How does a small protein grip a surface where greasy side chains lie interspersed with charged ones? It has to cover the hydrophobic groups without stranding the charges away from water or a partner. That is the problem posed by this largely helical site on a sigma factor-like helix-turn-helix DNA-binding protein from Eubacterium.

The target: MSEFDRNENVISMRGELAIVKEEIERLRNLEDRLRYHERGIPYTNIEEKRKIQNQIRETGNYREEQEKTAFLLEKSLKVIMAAIPQLSGIEKKVFYLQRYSGKSLLEISEDLGYDYGYIRRLASQAKKKAEKKRQKQA

The starting minibinder, 66 residues long: SEEERDEEIALFGETLVPKALEAGVDDDDLEELIDALAFYVRTVVAFRRRRYRDSTDDDDRRRRRR

Every structure and outcome here is a computed prediction, unverified by experiment. Each design modifies the best one so far, called the incumbent.

## Design 1: position 48

Problem: Should histidine in place of Arg48 go into the affinity-maturation round?

Solution: No; it is predicted to undermine binding. On the binder's second helix, arginine grazes the target's Lys68, Thr69 and Leu72, while histidine grazes its Tyr62, Glu65 and Thr69. Such light contacts hardly explain the loss. The starting design remains the incumbent.

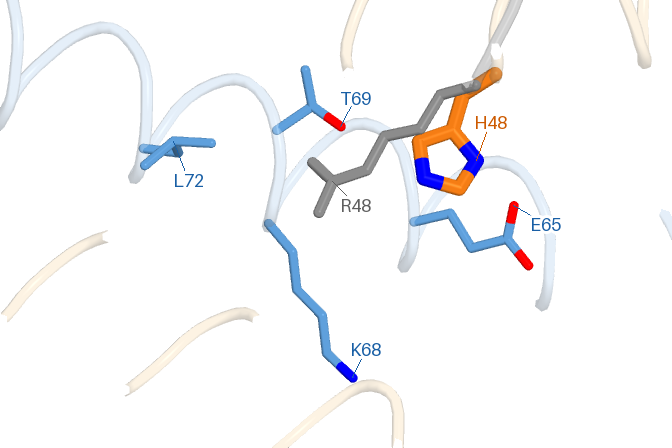
Histidine (orange) in place of Arg48 (gray), with target residues Glu65, Lys68, Thr69 and Leu72 in blue. The close-ups each come from a single predicted structure, whose polar contacts are dashed; the discussion ignores those that don't recur across predictions.

## Design 2: positions 31, 38 and 49

Problem: What happens with phenylalanine in place of Glu31, tryptophan in place of Ala38 and lysine in place of Arg49?

Solution: Predicted binding falls sharply. The original residues form salt bridges to the target's Lys92 and Glu16 and rest against its Tyr100. The new rings may crowd the interface, but without a reliable modelled complex, the cause stays open.

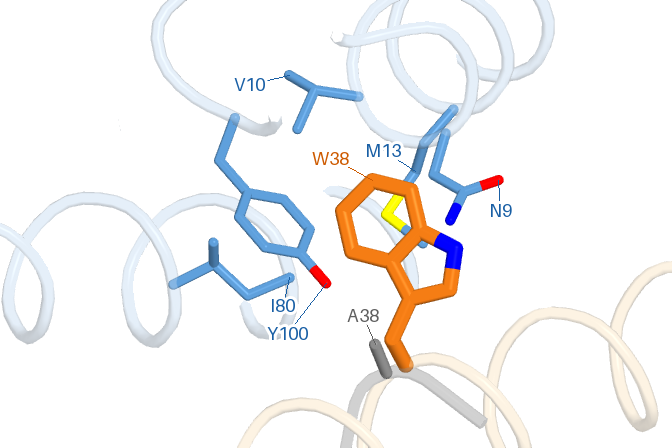
Tryptophan in place of Ala38, with target Met13, Ile80 and Tyr100.

## Design 3: positions 14 and 17

Problem: Do glutamine in place of Glu14 and isoleucine in place of Val17 loosen the binder's hold?

Solution: No, the modelled hold becomes firmer, making this the incumbent. On the first helix, glutamine stays against the target's Lys75 but gives up the salt bridge. Isoleucine meets the target's Val79 as valine does, perhaps covering it better with an extra carbon. Either change could be responsible.

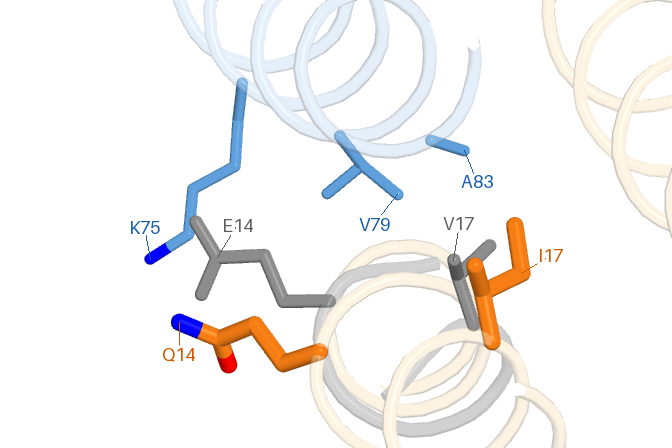
Glutamine and isoleucine in place of Glu14 and Val17, with target Lys75 and Val79.

## Design 4: position 7

Problem: Would lysine in place of Glu7 make the binder better?

Solution: Probably not; predicted binding looks about the same, so the incumbent stays. Neither side chain at this first-helix position touches the target consistently, which may be why reversing the charge matters little.

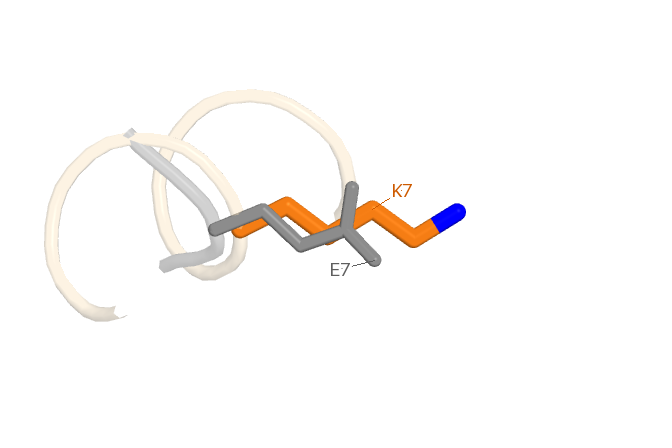
Lysine in place of Glu7, with no target residue near enough to draw.

## Design 5: positions 41 and 48

Problem: Should isoleucine in place of Val41 and leucine in place of Arg48 go forward?

Solution: No; they seem to undermine computed binding. Isoleucine keeps valine's contact with the target's Leu73 but trades its Met13 and Leu72 for Ser76. Leucine cannot make the hydrogen bond that the incumbent's Arg48 offers the target's Thr69. Both losses may contribute.

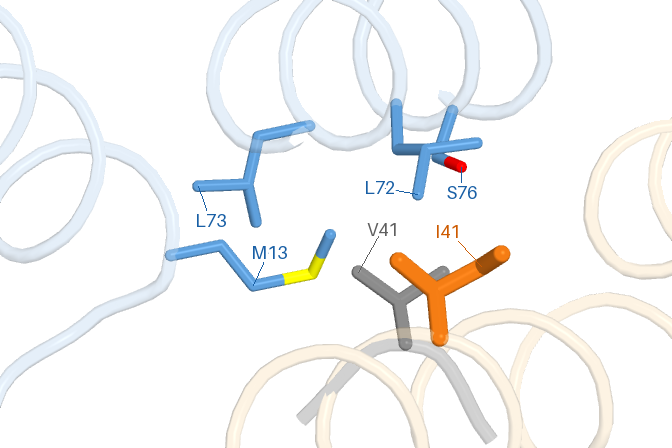
Isoleucine in place of Val41, with target Met13, Leu72, Leu73 and Ser76.

## Design 6: positions 31 and 51

Problem: Suppose we introduce aspartate in place of Glu31 and lysine in place of Arg51. What happens to binding?

Solution: It is predicted to drop steeply. The incumbent's residues pair with the target's Lys92 and Glu65. Both replacements keep the charge but shorten the reach, which might matter, though the binder's placement is too uncertain to tell.

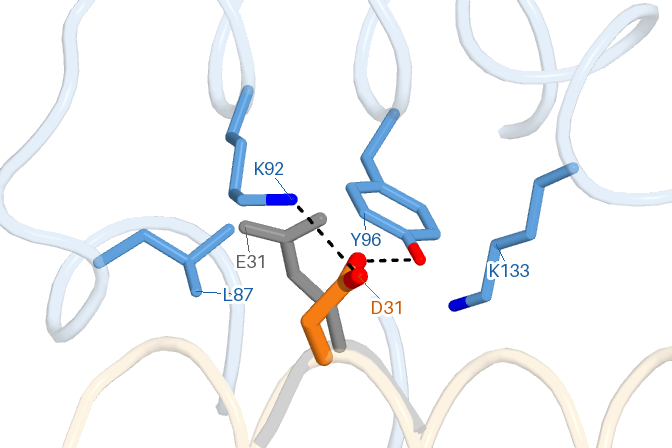
Aspartate in place of Glu31, with target Lys92 and Tyr96.

## Design 7: positions 21, 34 and 52

Problem: Do glutamine in place of Leu21, phenylalanine in place of Ile34 and tryptophan in place of Tyr52 weaken the hold?

Solution: Yes, the predicted hold is greatly reduced, and no dependable binding arrangement emerges. Ile34 normally nestles among the target's Ile80, Ala83 and Tyr96, where a rigid ring may not fit. The other changes put contacts with the target's Gln86, Glu23, Arg26 and Tyr62 at risk, so blame cannot be assigned.

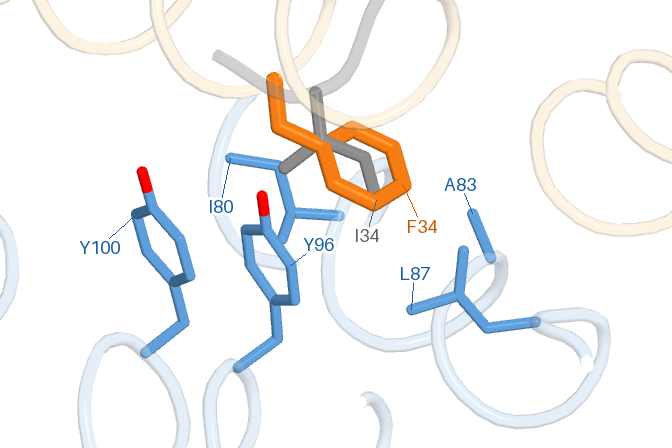
Phenylalanine in place of Ile34, with target Ile80, Ala83 and Tyr96.

## Design 8: positions 31 and 35

Problem: Would tyrosine in place of Glu31 and serine in place of Asp35 improve the binder?

Solution: Probably not; it looks far worse in the model. The changes remove neighboring carboxylates that form a salt bridge with the target's Lys92 and a hydrogen bond with its Tyr96. Losing both may be costly, but the new contacts cannot be read with confidence.

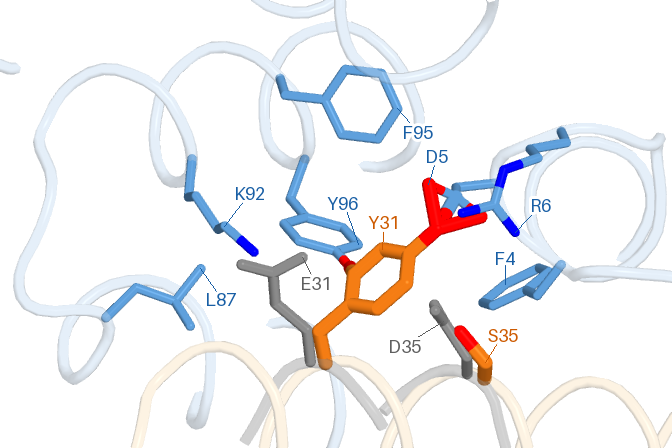
Tyrosine and serine in place of Glu31 and Asp35, with target Lys92 and Tyr96.

## Design 9: positions 45 and 49

Problem: Do serine in place of Val45 and lysine in place of Arg49 belong in the binder?

Solution: No; they are expected to weaken binding. Lysine preserves the salt bridge to the target's Glu16, and serine adds a hydrogen bond there. But valine's packing against the target's Thr69 and Leu73 disappears, suggesting that the polar contact is poor compensation.

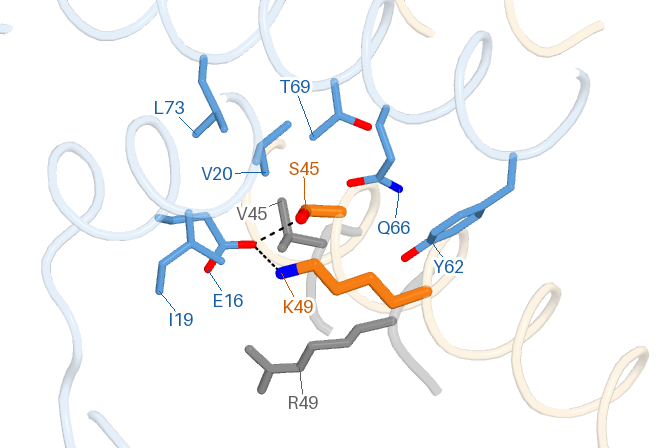
Serine and lysine in place of Val45 and Arg49, with target Glu16, Thr69 and Leu73.

## Design 10: positions 30 and 42

Problem: How does binding respond to tryptophan in place of both Leu30 and Arg42?

Solution: Computed binding decreases greatly. Trp42 lies against the target's Ile11, Ser12, Met13 and Glu16, in a region the arginine only skims. Trp30 keeps the target's Gln86 but exchanges its Leu87 for Ala83. A poorer fit there might outweigh the added contact, though neither change is tested alone.

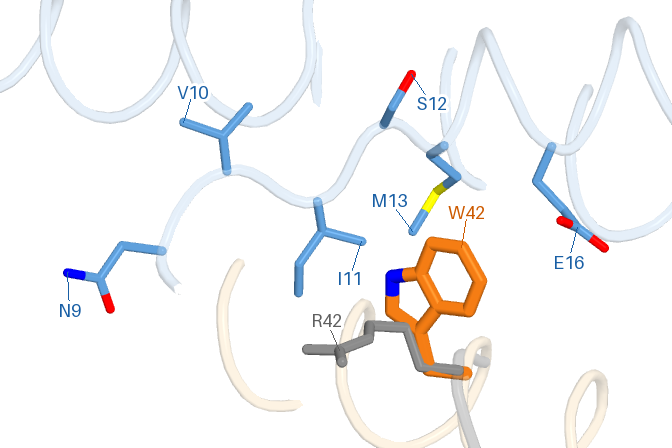
Tryptophan in place of Arg42, with target Ile11, Ser12, Met13 and Glu16.

## Design 11: positions 31 and 34

Problem: Does methionine in place of both Glu31 and Ile34 reduce the binder's grip?

Solution: No, the predicted grip is essentially unaffected, and the incumbent stays. Met31 still lies along the target's Lys92 and Tyr96, hinting that the salt bridge is dispensable. Met34 retains the target's Ala83 and Tyr96 while swapping its Ile80 for Leu87.

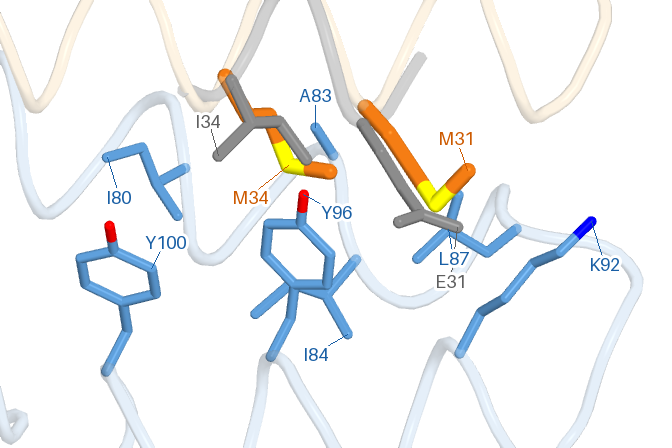
Methionines in place of Glu31 and Ile34, with target Ala83, Leu87, Lys92 and Tyr96.

## Design 12: positions 31, 37 and 51

Problem: Would aspartate in place of Glu31, tyrosine in place of Leu37 and asparagine in place of Arg51 help?

Solution: Probably not; predicted binding looks much worse. Tyrosine keeps leucine's target neighbors, Ser76, Val79 and Ile80, and aspartate hydrogen-bonds to the target's Tyr96. However, the binder shifts, and salt bridges to the target's Lys92 and Glu65 vanish. Added bulk and lost charge pairing are both plausible causes.

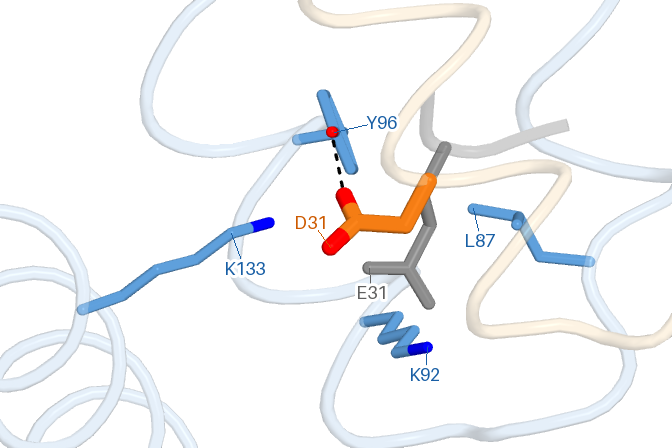
Aspartate in place of Glu31, with target Leu87, Lys92 and Tyr96.

## Design 13: positions 21, 48 and 51

Problem: Should aspartate in place of Leu21, lysine in place of Arg48 and leucine in place of Arg51 be adopted?

Solution: No; they severely undermine modelled binding. The hydrogen bond to the target's Thr69 and the salt bridge to its Glu65 are lost. Aspartate still meets the target's Gln86, but may pay a price for shedding water that leucine does not.

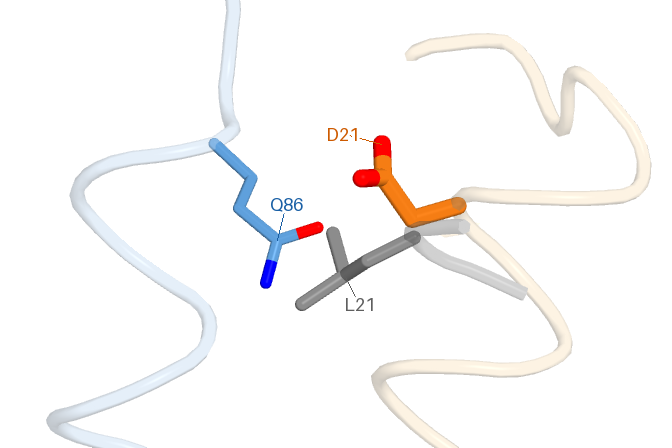
Aspartate in place of Leu21, with target Gln86.

## Design 14: position 30

Problem: What happens to binding with serine in place of Leu30?

Solution: It plunges in the prediction. Early in the second helix, leucine presses against the target's Gln86 and Leu87. Small, polar serine scarcely reaches them, and the binder moves. This lone change suggests that Leu30 is a hydrophobic anchor.

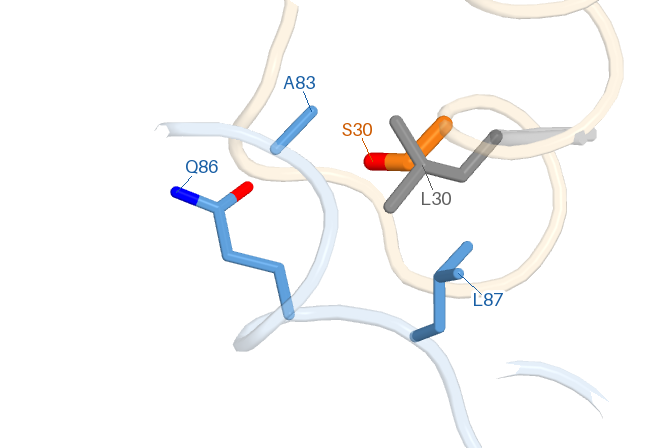
Serine in place of Leu30, with target Ala83, Gln86 and Leu87.

## Design 15: positions 21 and 55

Problem: Do phenylalanine in place of Leu21 and threonine in place of Ser55 loosen the hold?

Solution: Yes, the computed hold is much weaker. Each position keeps its target partner, Gln86 and Tyr62 respectively, so the contacts offer no clear explanation.

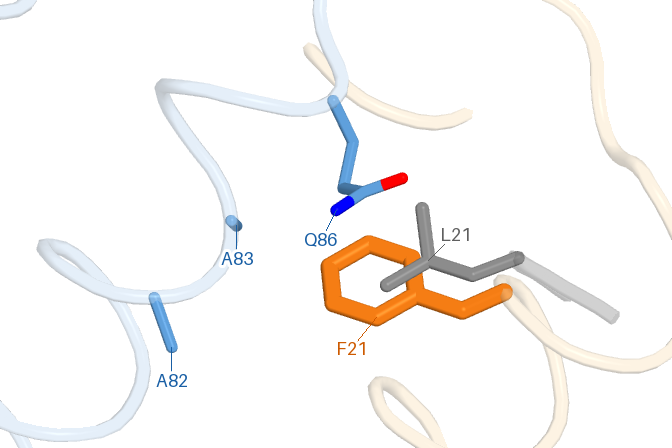
Phenylalanine in place of Leu21, with target Ala82, Ala83 and Gln86.

## Design 16: positions 21, 31 and 38

Problem: Would isoleucine in place of Leu21, methionine in place of Glu31 and histidine in place of Ala38 make a better binder?

Solution: Probably, yes; predicted binding improves, and this becomes the incumbent. Isoleucine touches the target's Ala83 as well as Gln86. Methionine sheds the salt bridge but stays against the target's Lys92 and Tyr96. Where alanine simply touches the target's Tyr100, histidine also hydrogen-bonds to it and reaches the target's Met13. A polar ring plausibly suits that spot, though the credit cannot be divided.

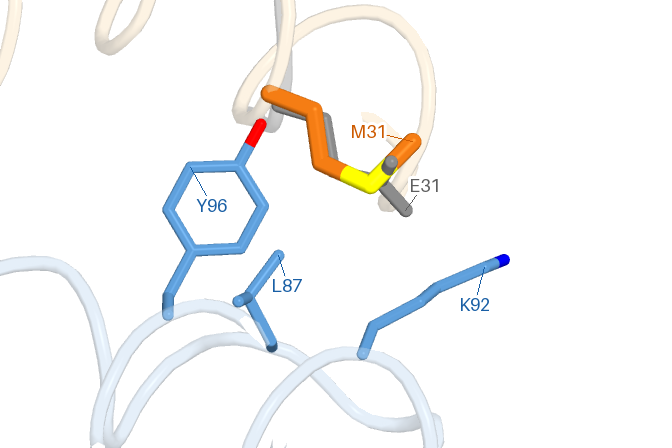
Methionine in place of Glu31, with target Leu87, Lys92 and Tyr96.

## Design 17: positions 17, 27 and 41

Problem: Should arginine in place of Ile17, phenylalanine in place of Asp27 and leucine in place of Val41 go forward?

Solution: No; they are predicted to undermine binding. Phenylalanine forfeits Asp27's hydrogen bonds to the target's Ser88 and Gly89 and its salt bridge to the target's Lys92. As the binder repositions, arginine leaves target Val79 for Gln86, and leucine loses target Met13 and Leu72. The lost polar network is one likely contributor.

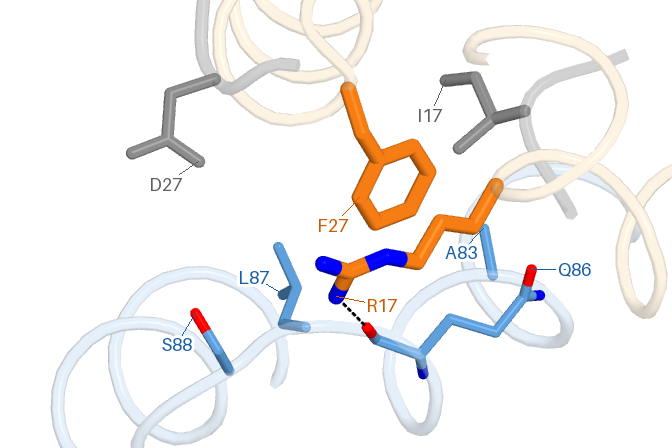
Arginine and phenylalanine in place of Ile17 and Asp27, with target Gln86, Leu87 and Ser88 and the old binder overlaid on the new pose.

## Design 18: position 30

Problem: If we introduce alanine in place of Leu30, what happens?

Solution: Predicted binding falls a long way. Alanine loses the target's Gln86 and only brushes its Leu87. Since alanine is nonpolar and favors helices, the likely trouble, as with serine, is too little side chain to fill the space.

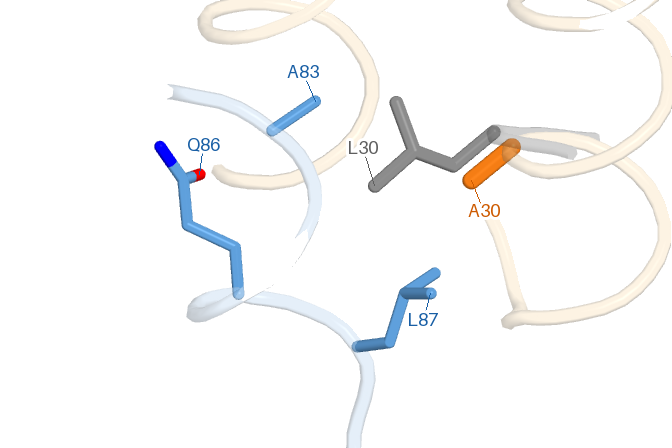
Alanine in place of Leu30, with target Ala83, Gln86 and Leu87.

## Design 19: position 52

Problem: Does glutamine in place of Tyr52 reduce the hold on the target?

Solution: No, the modelled hold becomes firmer, and the change is kept. Late in the second helix, tyrosine hydrogen-bonds to the target's Arg26 and leans on its Tyr62, whereas glutamine merely grazes its Gln66. Those local contacts do not explain the gain. Elsewhere, the binder's Gln14 gains hydrogen bonds to the target's Ser76 and Leu72 backbone, and the binder's Leu30 reaches target Ala83, so releasing one end may let the rest settle better.

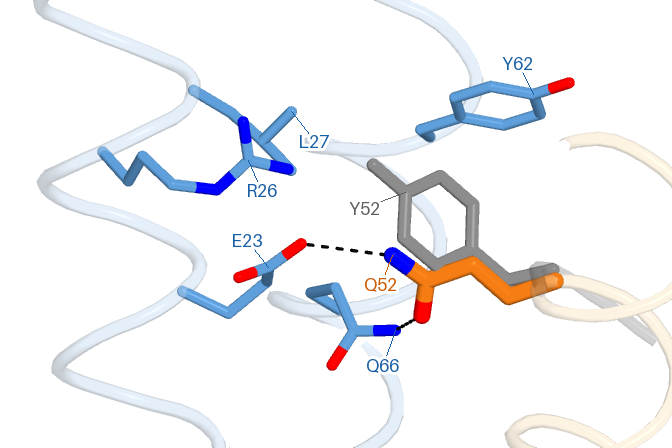
Glutamine in place of Tyr52, with target Arg26, Tyr62 and Gln66.

## What this target wants

The best overall is design 19: SEEERDEEIALFGQTLIPKAIEAGVDDDDLMELIDALHFYVRTVVAFRRRRQRDSTDDDDRRRRRR

It carries Gln14, Ile17, Ile21, Met31, His38 and Gln52, and is predicted to bind far better than the start.

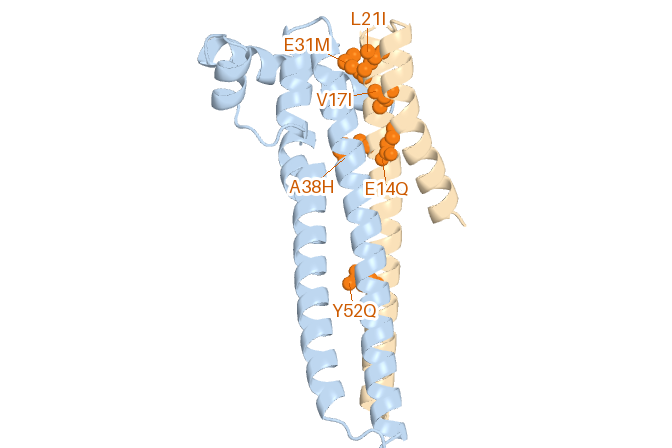
The final complex, with the target pale blue, the binder pale orange and changed side chains as orange spheres.

The predictions favor a hydrophobic stripe along the binder's second helix: Leu30, Ile34, Leu37, Val41 and Val45. The evidence is clearest for Leu30, beside the target's Leu87, where serine and alanine each cost a great deal. Aromatic replacements at 30, 34 and 37, larger residues at 41 and serine at 45 also fare poorly, though always alongside other changes.

Around that stripe, the favored design keeps polar partners: Asp27 for the target's Ser88 and Lys92, Asp35 for its Tyr96, and arginines at 48, 49 and 51 for its Thr69, Glu16 and Glu65. Of these, only Arg48 is tested alone. Position 31 accepts long, flexible glutamate or methionine, while designs with aspartate or an aromatic ring there look far worse.

Finally, the predictions favor glutamine over tyrosine at 52 and, as parts of combined changes, glutamine at 14, isoleucines at 17 and 21 facing the target's Val79 and Ala83, and histidine at 38 facing its Tyr100. Designs with glutamine, aspartate or phenylalanine at 21 are disfavored. Across this site, a well-fitted side chain appears to matter more than extra bulk or extra contacts.